Substitutions in a minibinder against an FMN-binding transcriptional regulator

A glycine with a serine on either side marked this site, offering exposed backbone and small hydroxyl groups beside a patch of hydrophobic side chains. It belonged to the target, an FMN-binding negative transcriptional regulator from Pseudomonadota, and the binder was a helical protein of 94 residues. Every structure and outcome here came from computation, not experiment.

Target sequence: MYCPDSFSEKRPEIVQELIRSHPLATIVSMGNDGLEANHIPLYLTFVQESQLVLQGHVARANDLWREGFSGSDVLVIFQGPQHYISPSWYITKAETGKVVPTWNYAIVHAYGLLKVRDNPDWIRQQMAALTDQQEQNLPRPWHVDDAPPEFTEQLIQQVVGIEIFVTRWIGKWKVSQNQSAGNRDSVNKNLRLQNQPDSAAMSKCILSACRND

Starting binder: SLEEKYRRVLRVLGYFSPEEALEFIRDMAKNFVRKMEKSGGKEIIEKLRRELRRFYSKIDFLMEKVRENGDSGGRKEVVELLRELFRIIKKFSR

In the starting model, the binder's first helix lay across the target's Leu113 and Phe165, with Lys5 and Arg8 paired to the target's Asp73. Its second helix ran past the glycine, Gly71, and along the target loop from Glu67 to Ser70. Each candidate was compared with the parent, the best design up to that point. Substitutions always refer to the binder.

The grip of the Arg11Leu + Phe24Tyr + Asp27Pro + Lys38Met candidate was predicted to loosen sharply. No reliable pose emerged. In the parent, Asp27 had hydrogen-bonded to the target's Ser70. Proline cannot make that bond and disrupts helices, so it was a plausible culprit, though untested alone.

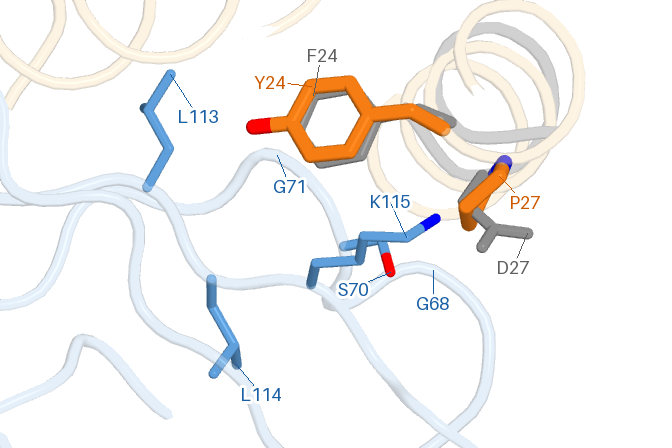
Phe24Tyr and Asp27Pro laid onto the parent's pose near target Ser70, Gly71 and Lys115, with old side chains gray, new ones orange and the target blue. Only one of the repeated predictions is pictured each time, with dashes for its possible hydrogen bonds; the description keeps to bonds found in a majority of the models.

Under Phe24Leu, predicted affinity fell steeply. The phenylalanine had rested on the target's Ser70, Gly71 and Lys115, whereas leucine met Gly71 and Leu113. The pose shifted, breaking the salt bridges from Arg8 to target Asp73 and from Glu20 to target Arg117. Glycine leaves backbone uncovered, and a flat ring probably fitted that surface better than a branched chain.

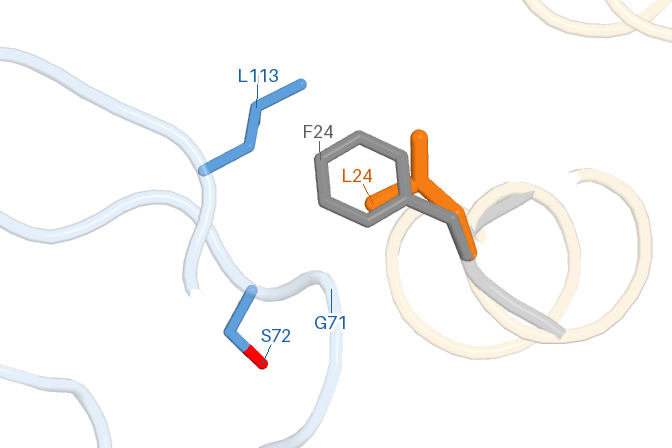
Phe24Leu near target Gly71, Ser72 and Leu113, with the parent laid onto the new pose.

For Asp27Asn, the computed verdict was far weaker binding. Asparagine still touched the target's Ser70 but now bonded to its backbone, and the binder's Lys5 lost a hydrogen bond to the Gly71 backbone. The negative charge may have mattered, although these small contact changes hardly explained so large a drop.

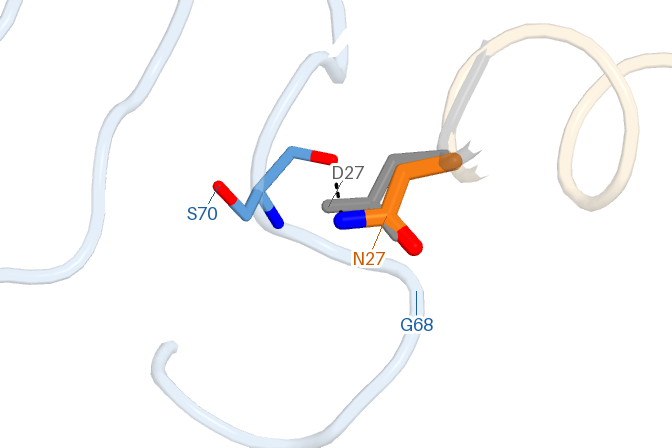
Asp27Asn beside target Gly68 and Ser70, with the parent laid onto the new pose.

The Asn31Met candidate's modelled grip loosened. Asparagine had hydrogen-bonded to the target's Gly68 backbone and to Ser72, while methionine only leaned on Phe69. Hydrophobic contact apparently did not repay the loss of polar partners for this loop.

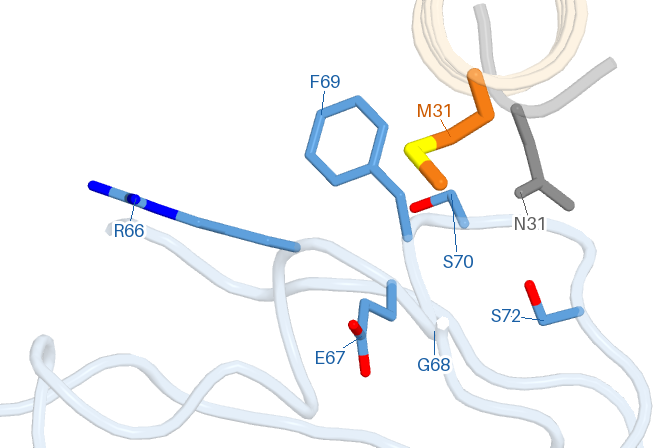
Asn31Met among target Gly68, Phe69 and Ser72.

With Phe16Met, predicted affinity went up, and the candidate became the parent. Both residues, in the loop after the first helix, lay against the target's Lys115 and Phe165. A flexible methionine may have settled there more easily, but the unchanged contacts did not show why.

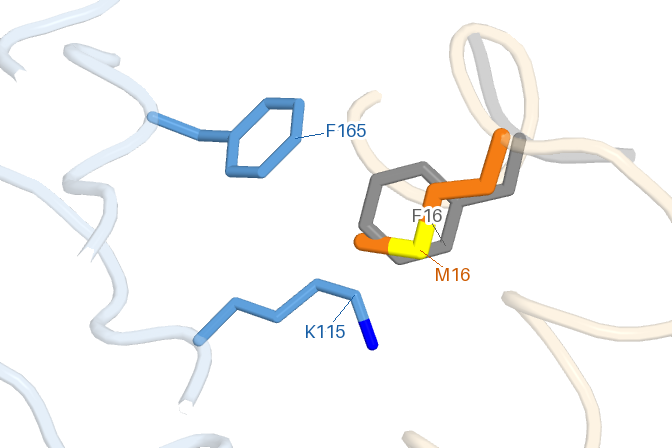
Phe16Met against target Lys115 and Phe165.

Met28Val was computed to strengthen binding and was carried forward. Methionine had pressed on the target's Gly71, whereas valine only grazed it and Ser70. Elsewhere, the binder's Phe24 reached target Leu113 and its Arg34 bonded to the backbone of target Met30, though Asn31 lost its bond to Ser72. The shorter side chain perhaps let its neighbors seat better.

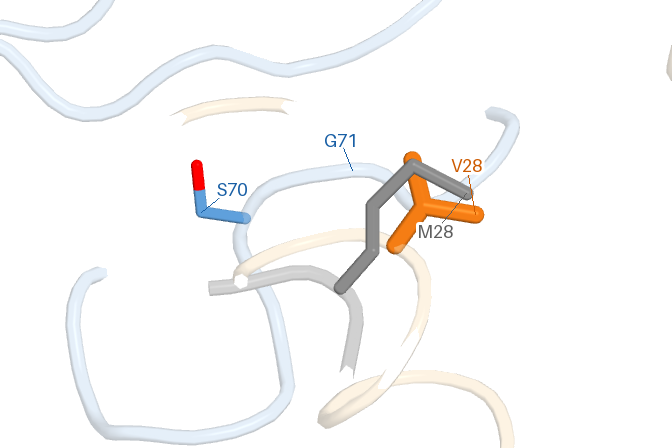
Met28Val beside target Ser70 and Gly71.

The predicted hold of Tyr15His + Glu20Lys + Val28Gly + Lys38Val slackened greatly, leaving no trustworthy pose. Tyr15 had covered the target's Val47, Gln48 and Gln51 and bonded to Ser50. Lysine at position 20 would repel target Arg117, and glycine tends to weaken a helix. Any of these changes could have contributed.

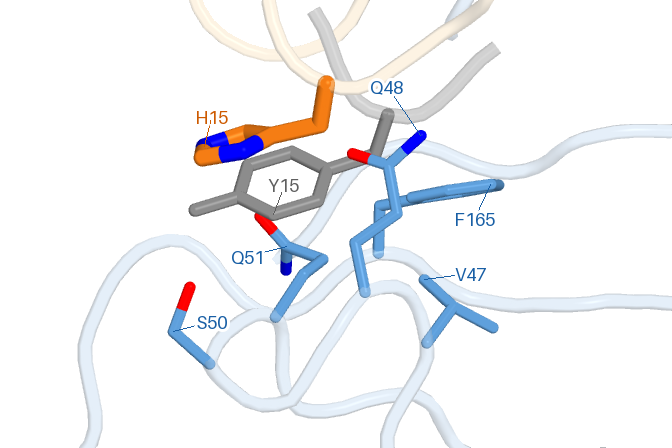
Tyr15His near target Val47, Gln48, Ser50 and Gln51.

Under Val9His + Tyr15Val + Asp27Tyr + Arg34Met, expected affinity plunged, and the binder could not be placed with confidence. The substitutions put a polar ring where valine had met target Leu113, and replaced hydrogen-bonding residues that had served the target's Ser50, Ser70 and loop backbone. Their effects could not be separated.

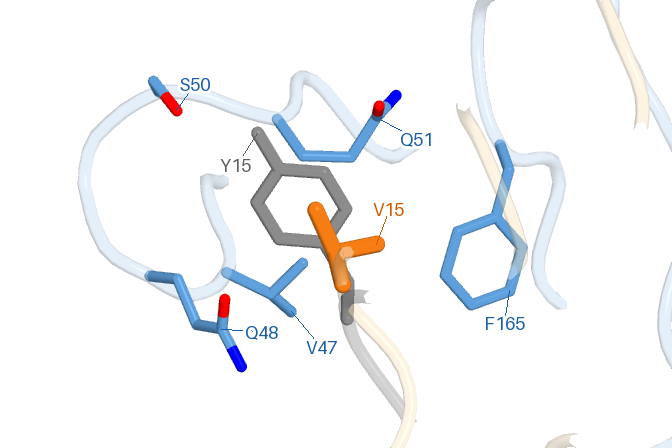
Tyr15Val near target Val47, Gln48, Ser50 and Gln51.

For Tyr15Val + Phe24Leu + Asn31Arg + Arg34Tyr, the prediction was much weaker binding. Val15 retained only target Gln51, and Leu24 scarcely reached Gly71. Arg31 bonded to the target's Met30 and Gly68 backbone, as Arg34 had, while Tyr34 bonded to Asn32. Those bonds apparently could not offset the lost aromatic packing.

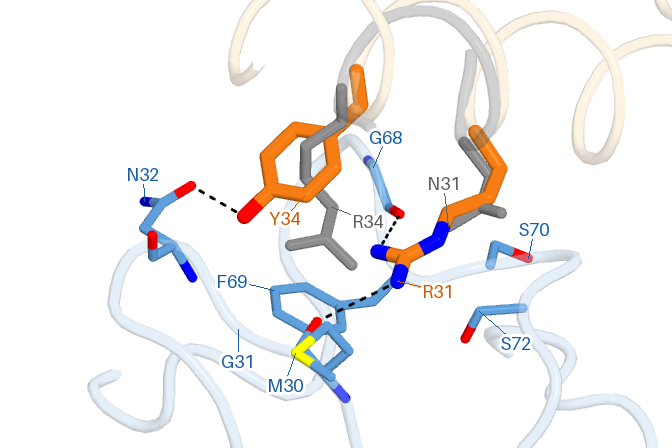
Arg34Tyr and Asn31Arg near target Met30, Asn32, Gly68 and Ser72.

The Glu20Asp candidate's computed grip neither tightened nor loosened, so the parent stayed. Aspartate preserved the salt bridge to the target's Arg117 and also touched Lys115, suggesting that either length of acid would serve.

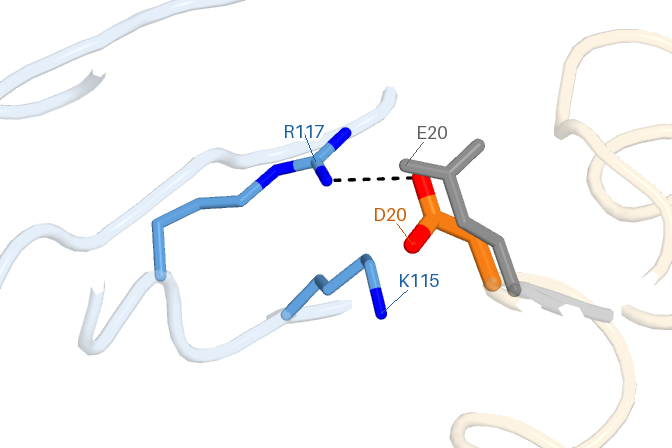
Glu20Asp beside target Lys115 and Arg117.

With Val12Asn, predicted affinity dropped a long way. Valine had nestled against the target's Leu113 and Phe165, and asparagine kept only Phe165. The binder's Arg11 and Tyr15 also lost hydrogen bonds to target Thr167 and Ser50. An amide gives up water to enter such a greasy patch and probably found little in return.

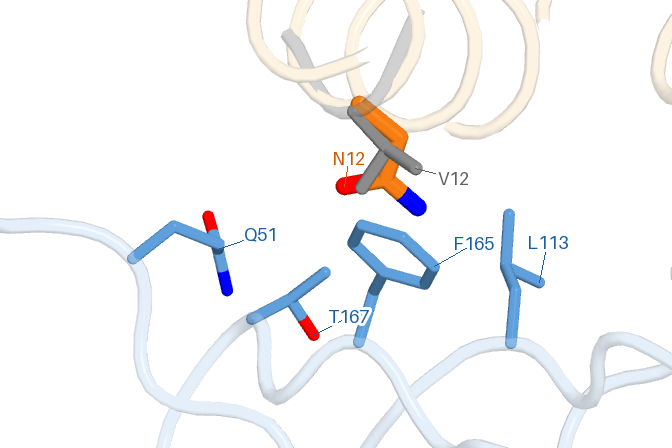
Val12Asn among target Leu113, Phe165 and Thr167.

Arg8Tyr + Lys30Asn + Arg34Trp + Lys38Gln was computed to weaken binding. The salt bridges to the target's Asp73 and Glu67 from positions 8 and 30 disappeared, and Gln38 barely reached Asn32. Trp34 spread over the target's Met30, Gly31, Asn32 and Arg66 and bonded to Asn32, but gave up arginine's backbone bonds. Added bulk seemed a poor exchange for those polar links.

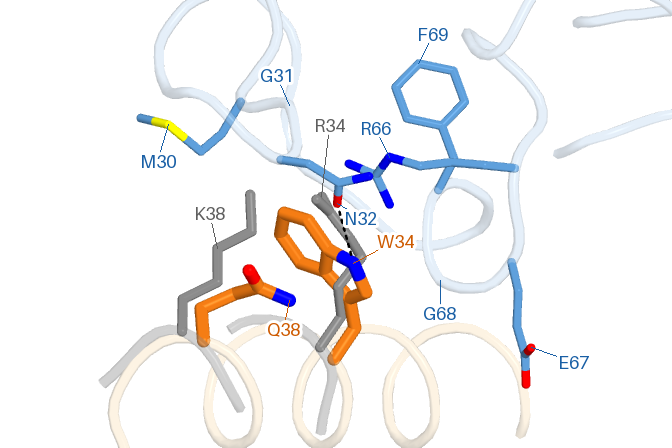
Arg34Trp and Lys38Gln near target Met30, Gly31, Asn32 and Arg66.

The modelled grip of Lys30Arg + Lys35Leu + Lys38Met + Phe61Ala tightened, making it the new parent. Lys35 had made no steady contact, but leucine there met the target's Met30. Met38 traded lysine's backbone hydrogen bonds for packing on target Met30, Gly31 and Asn32. Arg30 stayed against Glu67 without the salt bridge, and position 61, in the third helix, remained out of contact. Hydrophobic cover for the target's methionine was a likely explanation, though no substitution was isolated.

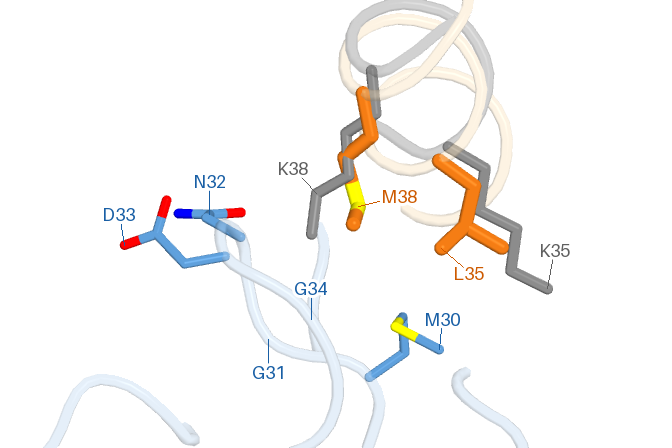
Lys38Met and Lys35Leu near target Met30, Gly31 and Asn32.

Under Phe24Met + Val28Leu + Arg30Glu + Arg34Tyr, predicted affinity went down sharply. Met24 lost target Leu113, Leu28 pressed on Gly71, and Glu30, now sharing the charge of target Glu67, lost touch with it. Tyr34 kept only a bond to Asn32, and the binder's Asn31 let go of the Gly68 backbone. The second helix seemed to have lost much of its hold on the loop.

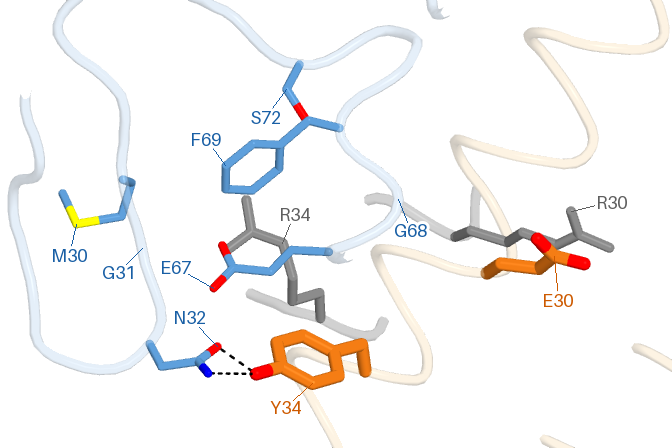
Arg34Tyr and Arg30Glu near target Asn32, Glu67, Gly68 and Phe69.

For Val9Tyr + Met16Gln + Val28Ile + Asn31Leu, computed binding was far poorer. Tyr9 added a bond to the target's Gly71 backbone, Gln16 still met Phe165, and Ile28 brushed Ser70. Leu31, however, could not reproduce asparagine's hydrogen bonds, echoing Asn31Met, and the binder's Arg8 and Arg11 lost contact with target Thr167. The blame may have been shared.

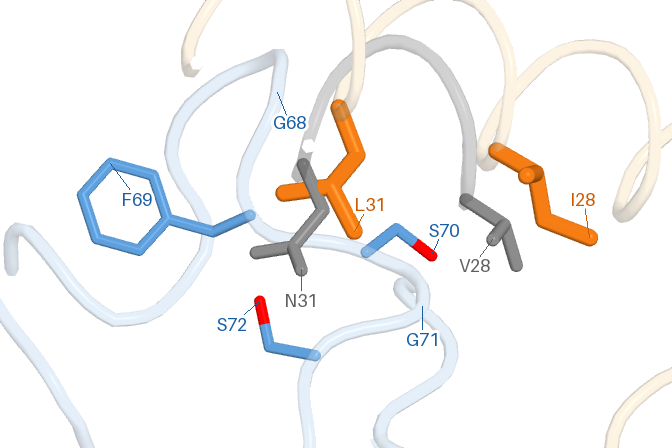
Asn31Leu and Val28Ile near target Gly68, Ser70, Gly71 and Ser72.

When Phe24Leu was tried on this parent, the predicted grip loosened. The ring had spanned the target's Gly71, Leu113 and Lys115, while leucine only skimmed Gly71 and Lys115. The binder's Glu23 and Asp27 formed salt bridges to Lys115, but these apparently did not make up for the ring.

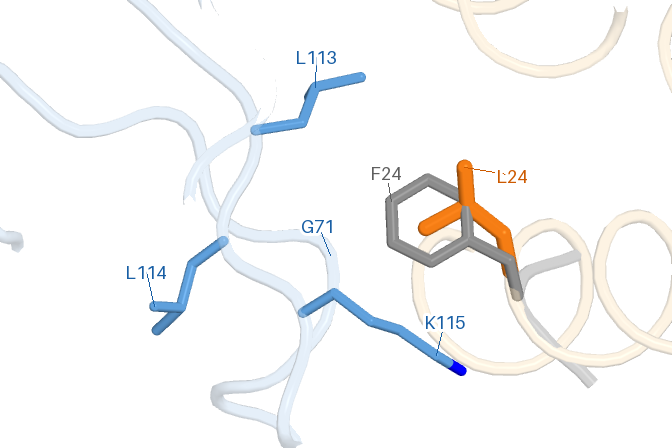
Phe24Leu near target Gly71, Leu113 and Lys115.

With Leu13Met, expected affinity held steady and the parent was retained. Neither side chain made lasting contact with the target from this first-helix position, consistent with a neutral swap.

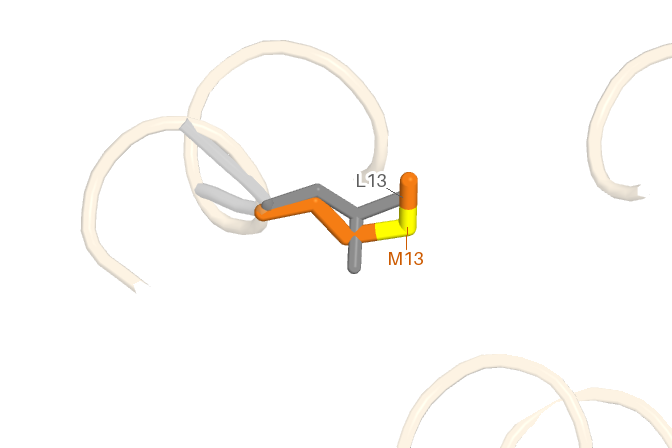
Leu13Met, with no target residue close enough to draw.

Ile89Phe left computed binding about the same and was not kept. This fourth-helix position had no steady target contact before or after. The binder's Lys5 regained its bond to the target's Gly71 backbone, without evident benefit.

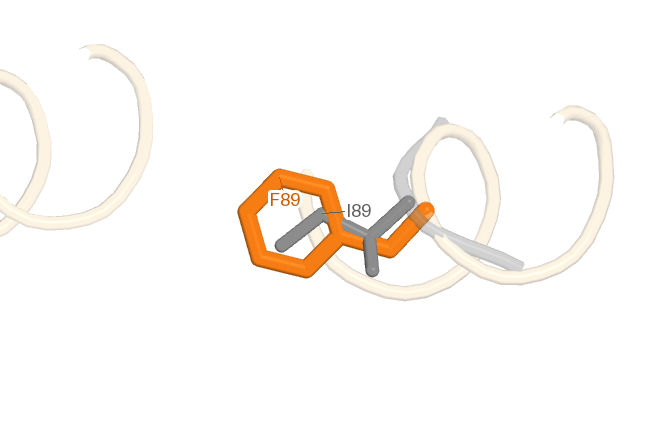
Ile89Phe, with no target residue near enough to show.

The best design was therefore Phe16Met + Met28Val + Lys30Arg + Lys35Leu + Lys38Met + Phe61Ala. It had a confidently modelled interface and was predicted to bind far better than the starting design.

Final binder: SLEEKYRRVLRVLGYMSPEEALEFIRDVARNFVRLMEMSGGKEIIEKLRRELRRFYSKIDALMEKVRENGDSGGRKEVVELLRELFRIIKKFSR

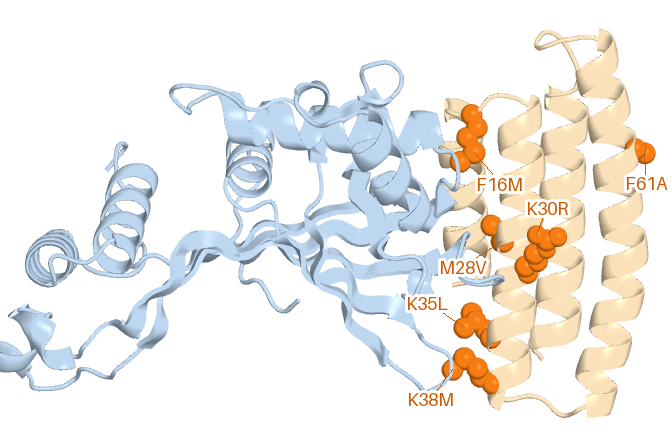
The final complex, with the target pale blue, the binder pale orange and the substituted side chains as orange spheres.

The predictions favored a hydrophobic center on this target: binder Val12 against Leu113 and Phe165, Met16 beside Phe165, and the Phe24 ring across Gly71, Leu113 and Lys115, with a compact valine nearby at position 28. Around that center they favored polar partners, namely Asp27 for target Ser70, Asn31 for the Gly68 backbone and Ser72, and either acid at position 20 for Arg117.

Evidence from combined substitutions was less certain. It supported keeping binder Arg8 for target Asp73, Val9 for Leu113, Tyr15 for Ser50 and its neighbors, and Arg34 for the loop backbone, and placing leucine and methionine at positions 35 and 38 over the target's Met30. The clearest things to avoid were a polar amide at position 12, leucine in place of the ring at 24, neutral asparagine at 27 and a hydrophobic chain at 31.